A proline sat amid the helical surface that this nanobody was designed against, its ring surrounded by leucines, glutamates and lysines. The target was a nucleotidyltransferase substrate binding protein from Pseudomonadota, possibly a single domain of it. All structures and binding outcomes here came from a model's predictions, and none was measured in an assay.

Target sequence: MSELIISHLKKAILTLEEALNASLKKPEDKLYRDATIQRFEYTYELSCKMLRRYLSHFSDSPENIKVMTFPELIRAAWKQKLLKSSWNIWYSFRDARNKSNHAYEENLAKQVYVKIPKFLEEASYLYDQMEKKLQ

Starting nanobody: EVQLVESGGGLVQAGGSLRLSCAASGSTSIPFLSRWYRQAPGKQRELVASIYNVGVADYVDSVKGRFTISRDNAENTLYLQMNSLKPEDTAVYYCWDKLSALAKRDYWGQGTQVTVSS

Co-folded model of the target and the binder:
Amino acid sequence: MSELIISHLKKAILTLEEALNASLKKPEDKLYRDATIQRFEYTYELSCKMLRRYLSHFSDSPENIKVMTFPELIRAAWKQKLLKSSWNIWYSFRDARNKSNHAYEENLAKQVYVKIPKFLEEASYLYDQMEKKLQ
Amino acid sequence: EVQLVESGGGLVQAGGSLRLSCAASGSTSIPFLSRWYRQAPGKQRELVASIYNVGVADYVDSVKGRFTISRDNAENTLYLQMNSLKPEDTAVYYCWDKLSALAKRDYWGQGTQVTVSS
């Protein structure tokens, strides 16, 4: 456990922002919106995975981190000052991730889409905090 | 080099309105996130309002319903419409841009004075 690599999270964040920017330039094109939602799904899942790996890397009890529920994981992240806003914001991202399974419905796709900029901000903060620690 | 220039500040009586503008130059893209901050004499700079590139806005509680943040993407100009002004809103107002979600650098304007007299 001498090295934790978080570059995949950085790449996912950059790729998601690229898709969002492309979608904003063509707001009528639902294919760009759908691609942006797909990249949100991946980046969200990767954020949670990397947060769990980060906490495990610095924990005296890594096996306890591996079995944490989502609420436990987010509370641990908050206690370590890894979260920019209140820990409740990540619950809203989980809600958006769950709704994205039904993004074939226009109203649900719109609800997920409008959350993506806030997610980008919060995921970028999380990445930056991890990066600072690993330098 | 991105430069942000605020305008529209001034002296106004309580209950009045002002519209602040922040013109961006040196950028070819819409910022990921833009904000207005303010700093009253002897106090810390505080967040007032935020707007994302998709147009979603957030406000601090003390200005909700009175202030509106908006952006004209064609003119690359950020606005703050301030209605029902109170003496407590007296401050130097600053615009702020972050060009991308992972950008290390942010950009500040020089500030514009807003003074609300009772």

Numbering ran sequentially along each chain, without an antibody scheme. At the start, the nanobody's Phe32 (CDR1), Tyr52 and Val54 (CDR2) surrounded that proline, the target's Pro117. From CDR3, Ala101 lay against the target's Leu120, and Leu102 against its Ile13 and Leu14. Each variant was compared with the baseline, the best design up to that point, and every substitution was in the nanobody.

Lysine in place of Ala101 came out far behind in the prediction. The alanine's backbone had hydrogen-bonded to the target's Glu17 and Ser124, but with lysine the model could not place the nanobody reliably. A long, charged side chain probably fitted poorly beside the target's Leu120, despite the glutamates nearby.

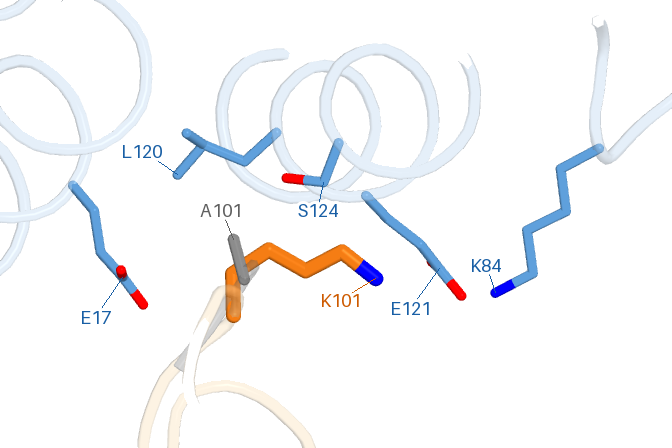
Lysine in place of Ala101 near the target's Glu17, Leu120, Glu121 and Ser124, with the old side chain gray, the new one orange and target residues blue. Each close-up shows one of several predicted models, with close polar atoms joined by dashes; the text follows the consensus of the predictions, so the two can differ.

Aspartate in place of Thr28, glutamate in place of Asp58 and arginine in place of Leu99 together ranked better and became the baseline. Positions 28 and 99 made no lasting contact before or after. Glu58 in CDR2, one carbon longer than aspartate, formed a new salt bridge with the target's Lys118, to which Tyr52 also gained a hydrogen bond. That was a plausible source of the gain, though no substitution was tested alone.

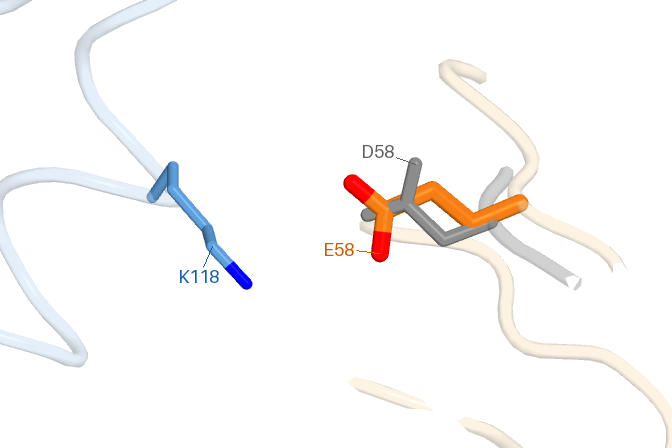
Glutamate in place of Asp58, with the target's Lys118.

Aspartate in place of Asn53, in CDR2, was predicted to weaken binding. Both residues rested on the target's Leu24, so the contacts did not explain the difference. A charge beside a leucine may have been less welcome than a neutral amide.

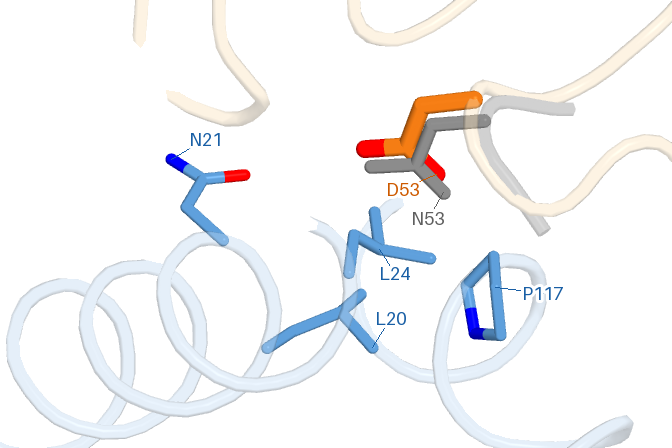
Aspartate in place of Asn53, with the target's Leu20, Asn21, Leu24 and Pro117.

Tyrosine in place of Val54 made a much poorer predicted binder. The ring kept valine's contacts with the target's Leu24 and Pro117 and added Tyr113 and Val114, but the nanobody's Val56 lost its hold on Val114. Touching more residues did not mean fitting better, and the ring was probably too bulky.

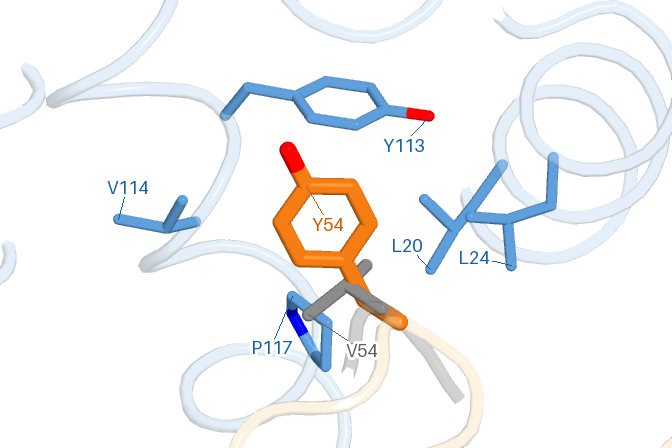
Tyrosine in place of Val54, with the target's Leu20, Leu24, Tyr113, Val114 and Pro117.

Glycine in place of Arg35 left the ranking about level, and the arginine stayed. Its salt bridge with the target's Glu121 disappeared, but so did its closeness to the target's positively charged Lys84. The attraction and repulsion may have roughly cancelled.

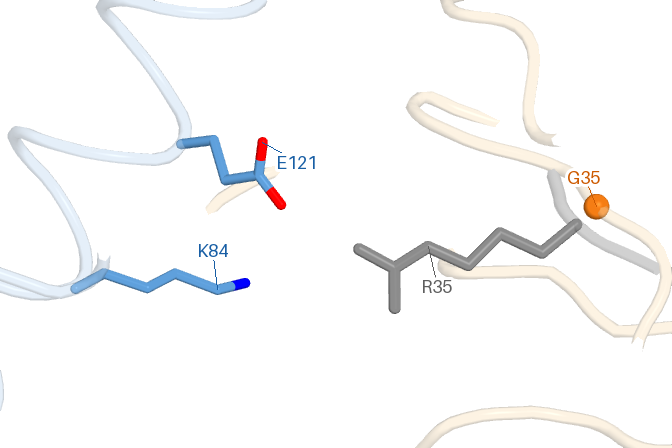
Glycine in place of Arg35, with the target's Lys84 and Glu121.

Leucine in place of Val56, in CDR2, made little difference to predicted binding and was not kept. The contact moved from the target's Val114 to its Lys118, and Tyr52 lost its hydrogen bond to that lysine. This looked like an even trade.

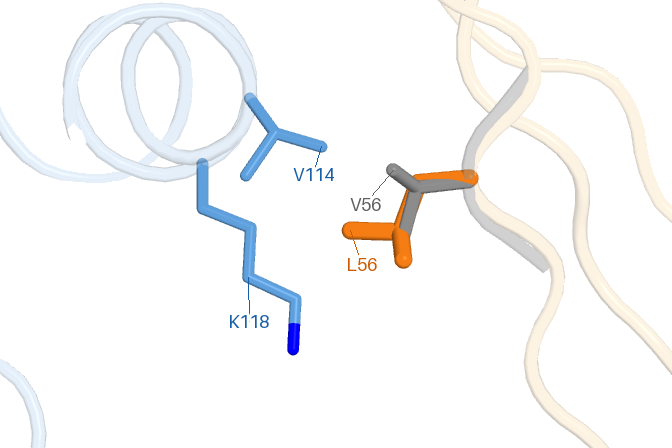
Leucine in place of Val56, with the target's Val114 and Lys118.

Tyrosine in place of Phe32, phenylalanine in place of Tyr52 and lysine in place of Leu102 together ranked far worse. Tyr32 hydrogen-bonded to the backbone of the target's Pro117 but no longer touched its Leu120 or Glu121. Phe52, lacking a hydroxyl, lost the hydrogen bonds to the target's Lys118 and Glu121. Lys102 gave up the target's Ile13 and Leu14 for a salt bridge with its Asp128, while the nanobody's Arg35 and Lys104 each lost a salt bridge. The blame could not be assigned to any one substitution.

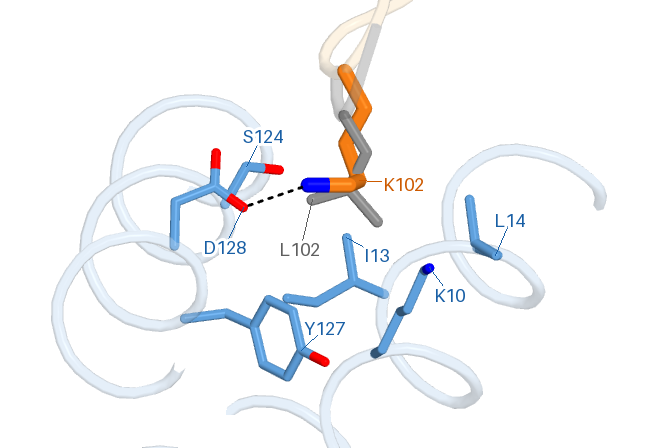
Lysine in place of Leu102, with the target's Lys10, Ile13, Leu14, Ser124 and Asp128.

Histidine in place of Ala101 came out ahead in the prediction and joined the baseline. It kept the backbone hydrogen bond to the target's Glu17 and added hydrogen bonds to Glu17, Ser124 and the backbone of Leu120, while pressing against Glu17, Leu120 and Glu121. A compact ring that can both donate and accept hydrogen bonds seemed to suit this partly polar spot. Elsewhere, Ile30 reached the target's Leu24 and Val54 its Val114, while Arg35 left both charged neighbors and Tyr52 lost its hydrogen bond to Lys118.

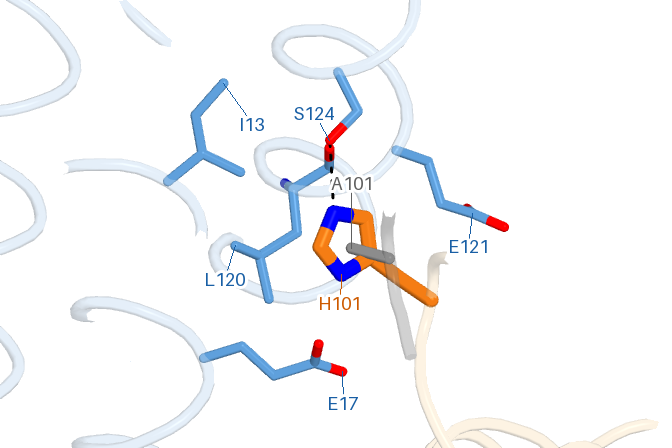
Histidine in place of Ala101, with the target's Ile13, Glu17, Leu120, Glu121 and Ser124.

Threonine in place of Asp28, isoleucine in place of Val54 and alanine in place of His101 together ranked about the same, so the baseline stood. Position 28 lost only a glancing contact with the target's Lys25. Alanine gave up the histidine ring's interactions, but Ile54 added the target's Leu24, Leu102 touched its Ile13, and Arg35 regained both charged neighbors. Gains may have offset losses, which suggested that histidine was helpful without being indispensable.

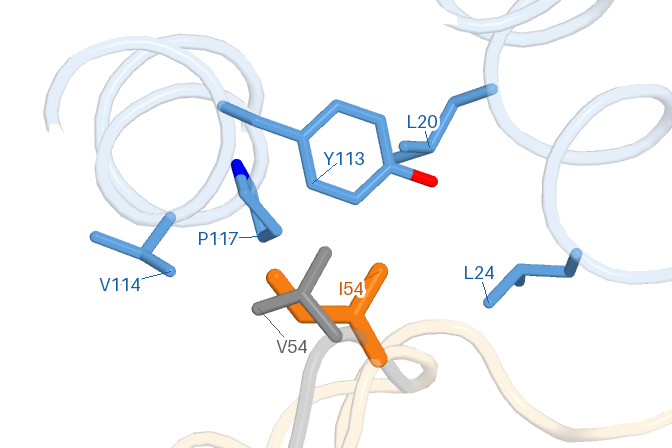
Isoleucine in place of Val54, with the target's Leu20, Leu24, Tyr113, Val114 and Pro117.

With lysine in place of Phe32, the nanobody was far less likely to bind, by the model. Phenylalanine had covered the target's Pro117 and Glu121, whereas lysine yielded no trustworthy complex. Aromatic rings stack well on proline, and a flexible, charged chain probably could not supply that flat surface.

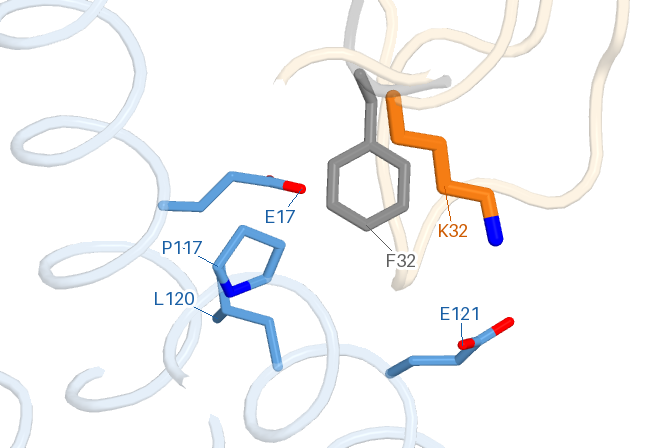
Lysine in place of Phe32, with the target's Glu17, Pro117, Leu120 and Glu121.

Alanine in place of Pro31, in CDR1, gave a better predicted binder and was carried forward. Neither residue held a contact with the target, so the contacts offered no explanation. Removing proline's backbone constraint may have let the loop settle more comfortably around Ile30 and Phe32.

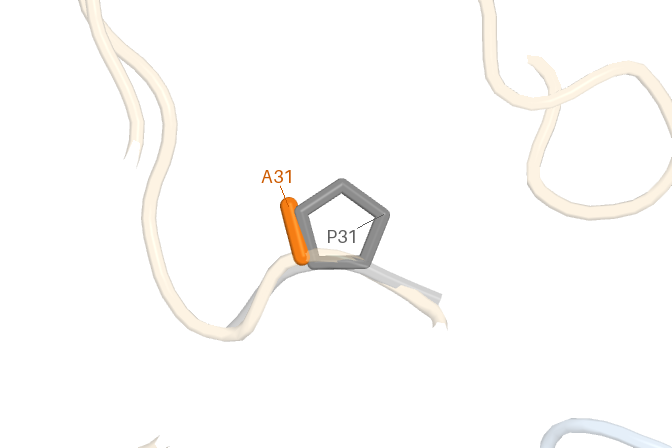
Alanine in place of Pro31, with no target residue close enough to draw.

Tryptophan in place of Asn53 fell far behind in the prediction. Asparagine had touched only the target's Leu24, while the indole also spread over Leu20, Asn21 and Leu120. The nanobody shifted, and although new contacts appeared elsewhere, both Phe32 and Tyr52 came off the target's Pro117. The large ring apparently made room for itself at their expense.

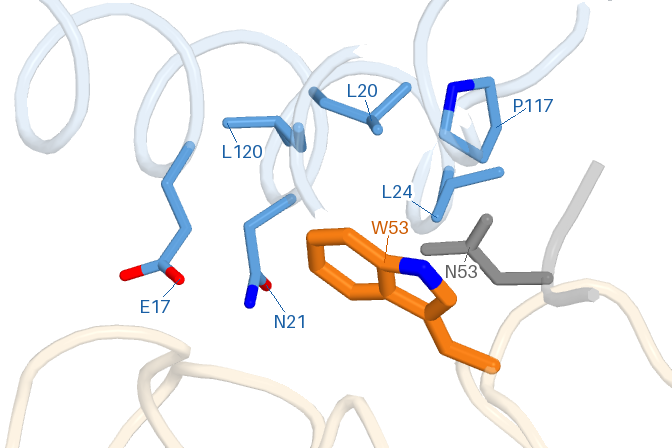
Tryptophan in place of Asn53, with the target's Leu20, Asn21, Leu24 and Leu120.

Phenylalanine in place of Tyr52, glutamate in place of Val54 and isoleucine in place of Val56 were together predicted to weaken binding greatly. Positions 52 and 56 lost steady contact with the target, and Glu54 kept only its Pro117. The nanobody moved, pulling Phe32 off that proline and breaking Glu58's salt bridge. A charge on a hydrophobic patch and the missing tyrosine hydroxyl were both plausible causes, but this variant could not separate them.

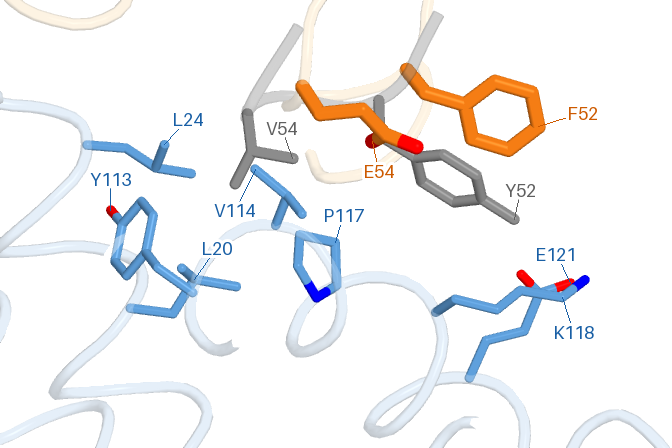
Glutamate in place of Val54 and phenylalanine in place of Tyr52, with the target's Tyr113, Val114, Pro117, Lys118 and Glu121.

Proline in place of Leu102 ranked far worse. The leucine had only grazed the target's Leu14 and Ser124, yet with proline the model found no dependable binding arrangement. Such light contacts hardly accounted for the drop, so proline may have distorted the CDR3 backbone next to His101.

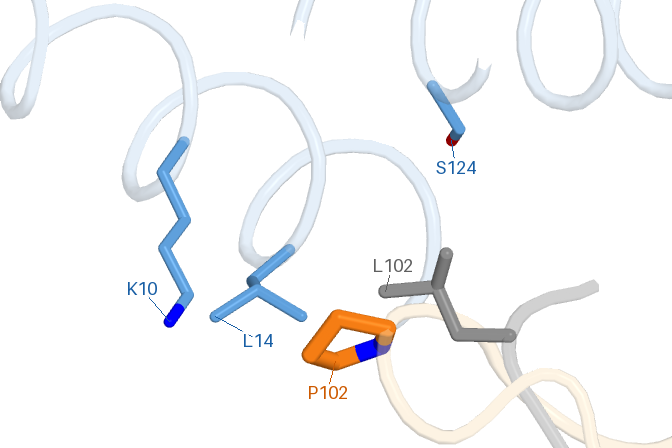
Proline in place of Leu102, with the target's Lys10, Leu14 and Ser124.

Isoleucine in place of Val56 left predicted binding essentially unchanged, and valine was retained. Both lay against the target's Val114. Like the earlier leucine, this suggested that the position had room for an extra carbon but gained nothing from it.

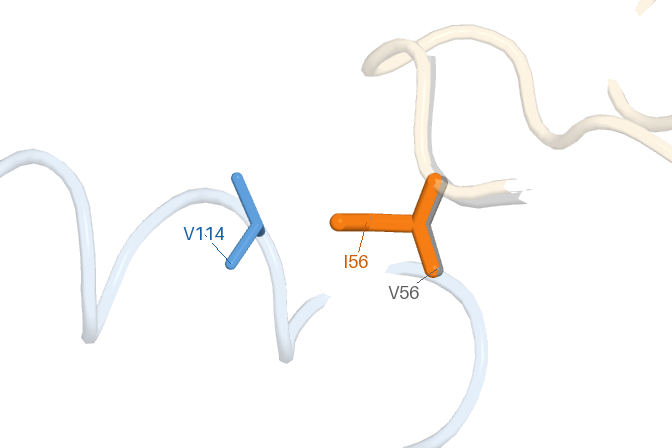
Isoleucine in place of Val56, with the target's Val114.

Proline in place of His101 was a poorer predicted binder. It still touched the target's Glu17 and Leu120, but all the hydrogen bonds at this position vanished, and the nanobody's Ser100 bonded to Glu17 instead. Proline has neither a polar side chain nor a backbone NH, so it probably could not anchor the loop as histidine or even alanine had.

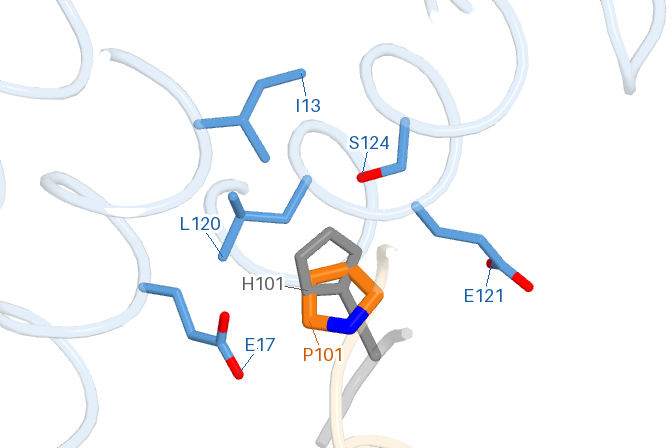
Proline in place of His101, with the target's Glu17, Leu120, Glu121 and Ser124.

Isoleucine in place of Val54, this time alone, came out behind in the prediction. It kept the target's Tyr113, Val114 and Pro117 and added Leu24, so lost contacts were not the explanation. The space may have suited valine's size best, with the cost masked when isoleucine arrived earlier among other substitutions.

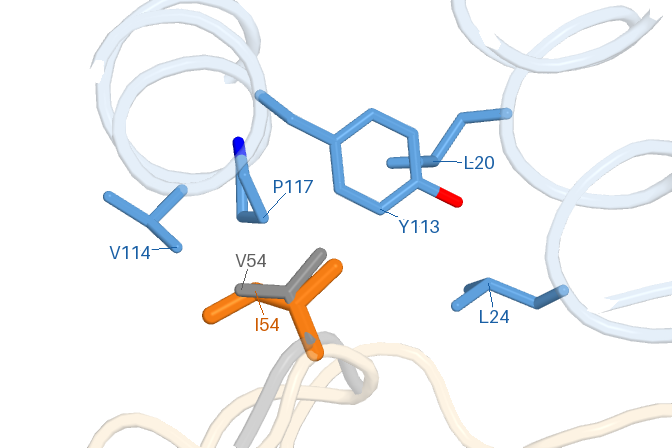
Isoleucine in place of Val54, with the target's Leu24, Tyr113, Val114 and Pro117.

The best design overall carried Asp28, Ala31, Glu58, Arg99 and His101. It ranked far better than the starting nanobody, and its interface was predicted with confidence.

Final nanobody: EVQLVESGGGLVQAGGSLRLSCAASGSDSIAFLSRWYRQAPGKQRELVASIYNVGVAEYVDSVKGRFTISRDNAENTLYLQMNSLKPEDTAVYYCWDKRSHLAKRDYWGQGTQVTVSS

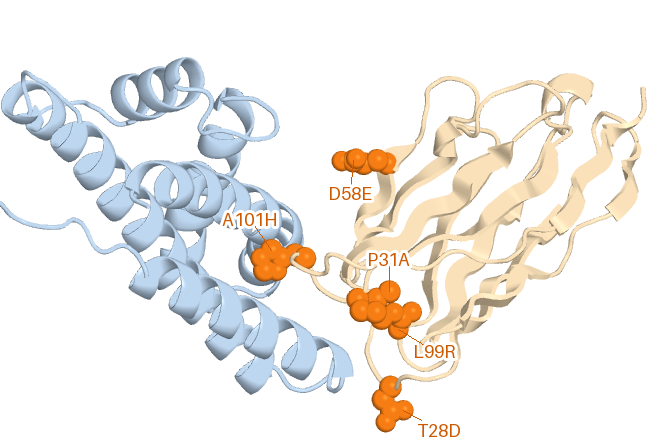
The final complex, with the target pale blue, the nanobody pale orange and the side chains that differ from the start as orange spheres.

The predictions favored a nanobody that enclosed the target's Pro117 with phenylalanine at 32, a small hydrophobic valine at 54, and tyrosine at 52, whose hydroxyl could bond to the target's Glu121 but was never removed on its own. They favored histidine at 101, hydrogen-bonding to the target's Glu17 and Ser124, and a modest, neutral asparagine at 53, which joined Ile30 on the target's Leu24. Glutamate at 58 paired with the target's Lys118, though its benefit was never isolated. Alanine was preferred to proline at 31, position 56 accepted valine, leucine or isoleucine, and Arg35 was dispensable. The choices to avoid, by the model, were lysine at 32 or 101, proline at 101 or 102, aspartate or tryptophan at 53, and side chains larger than valine at 54.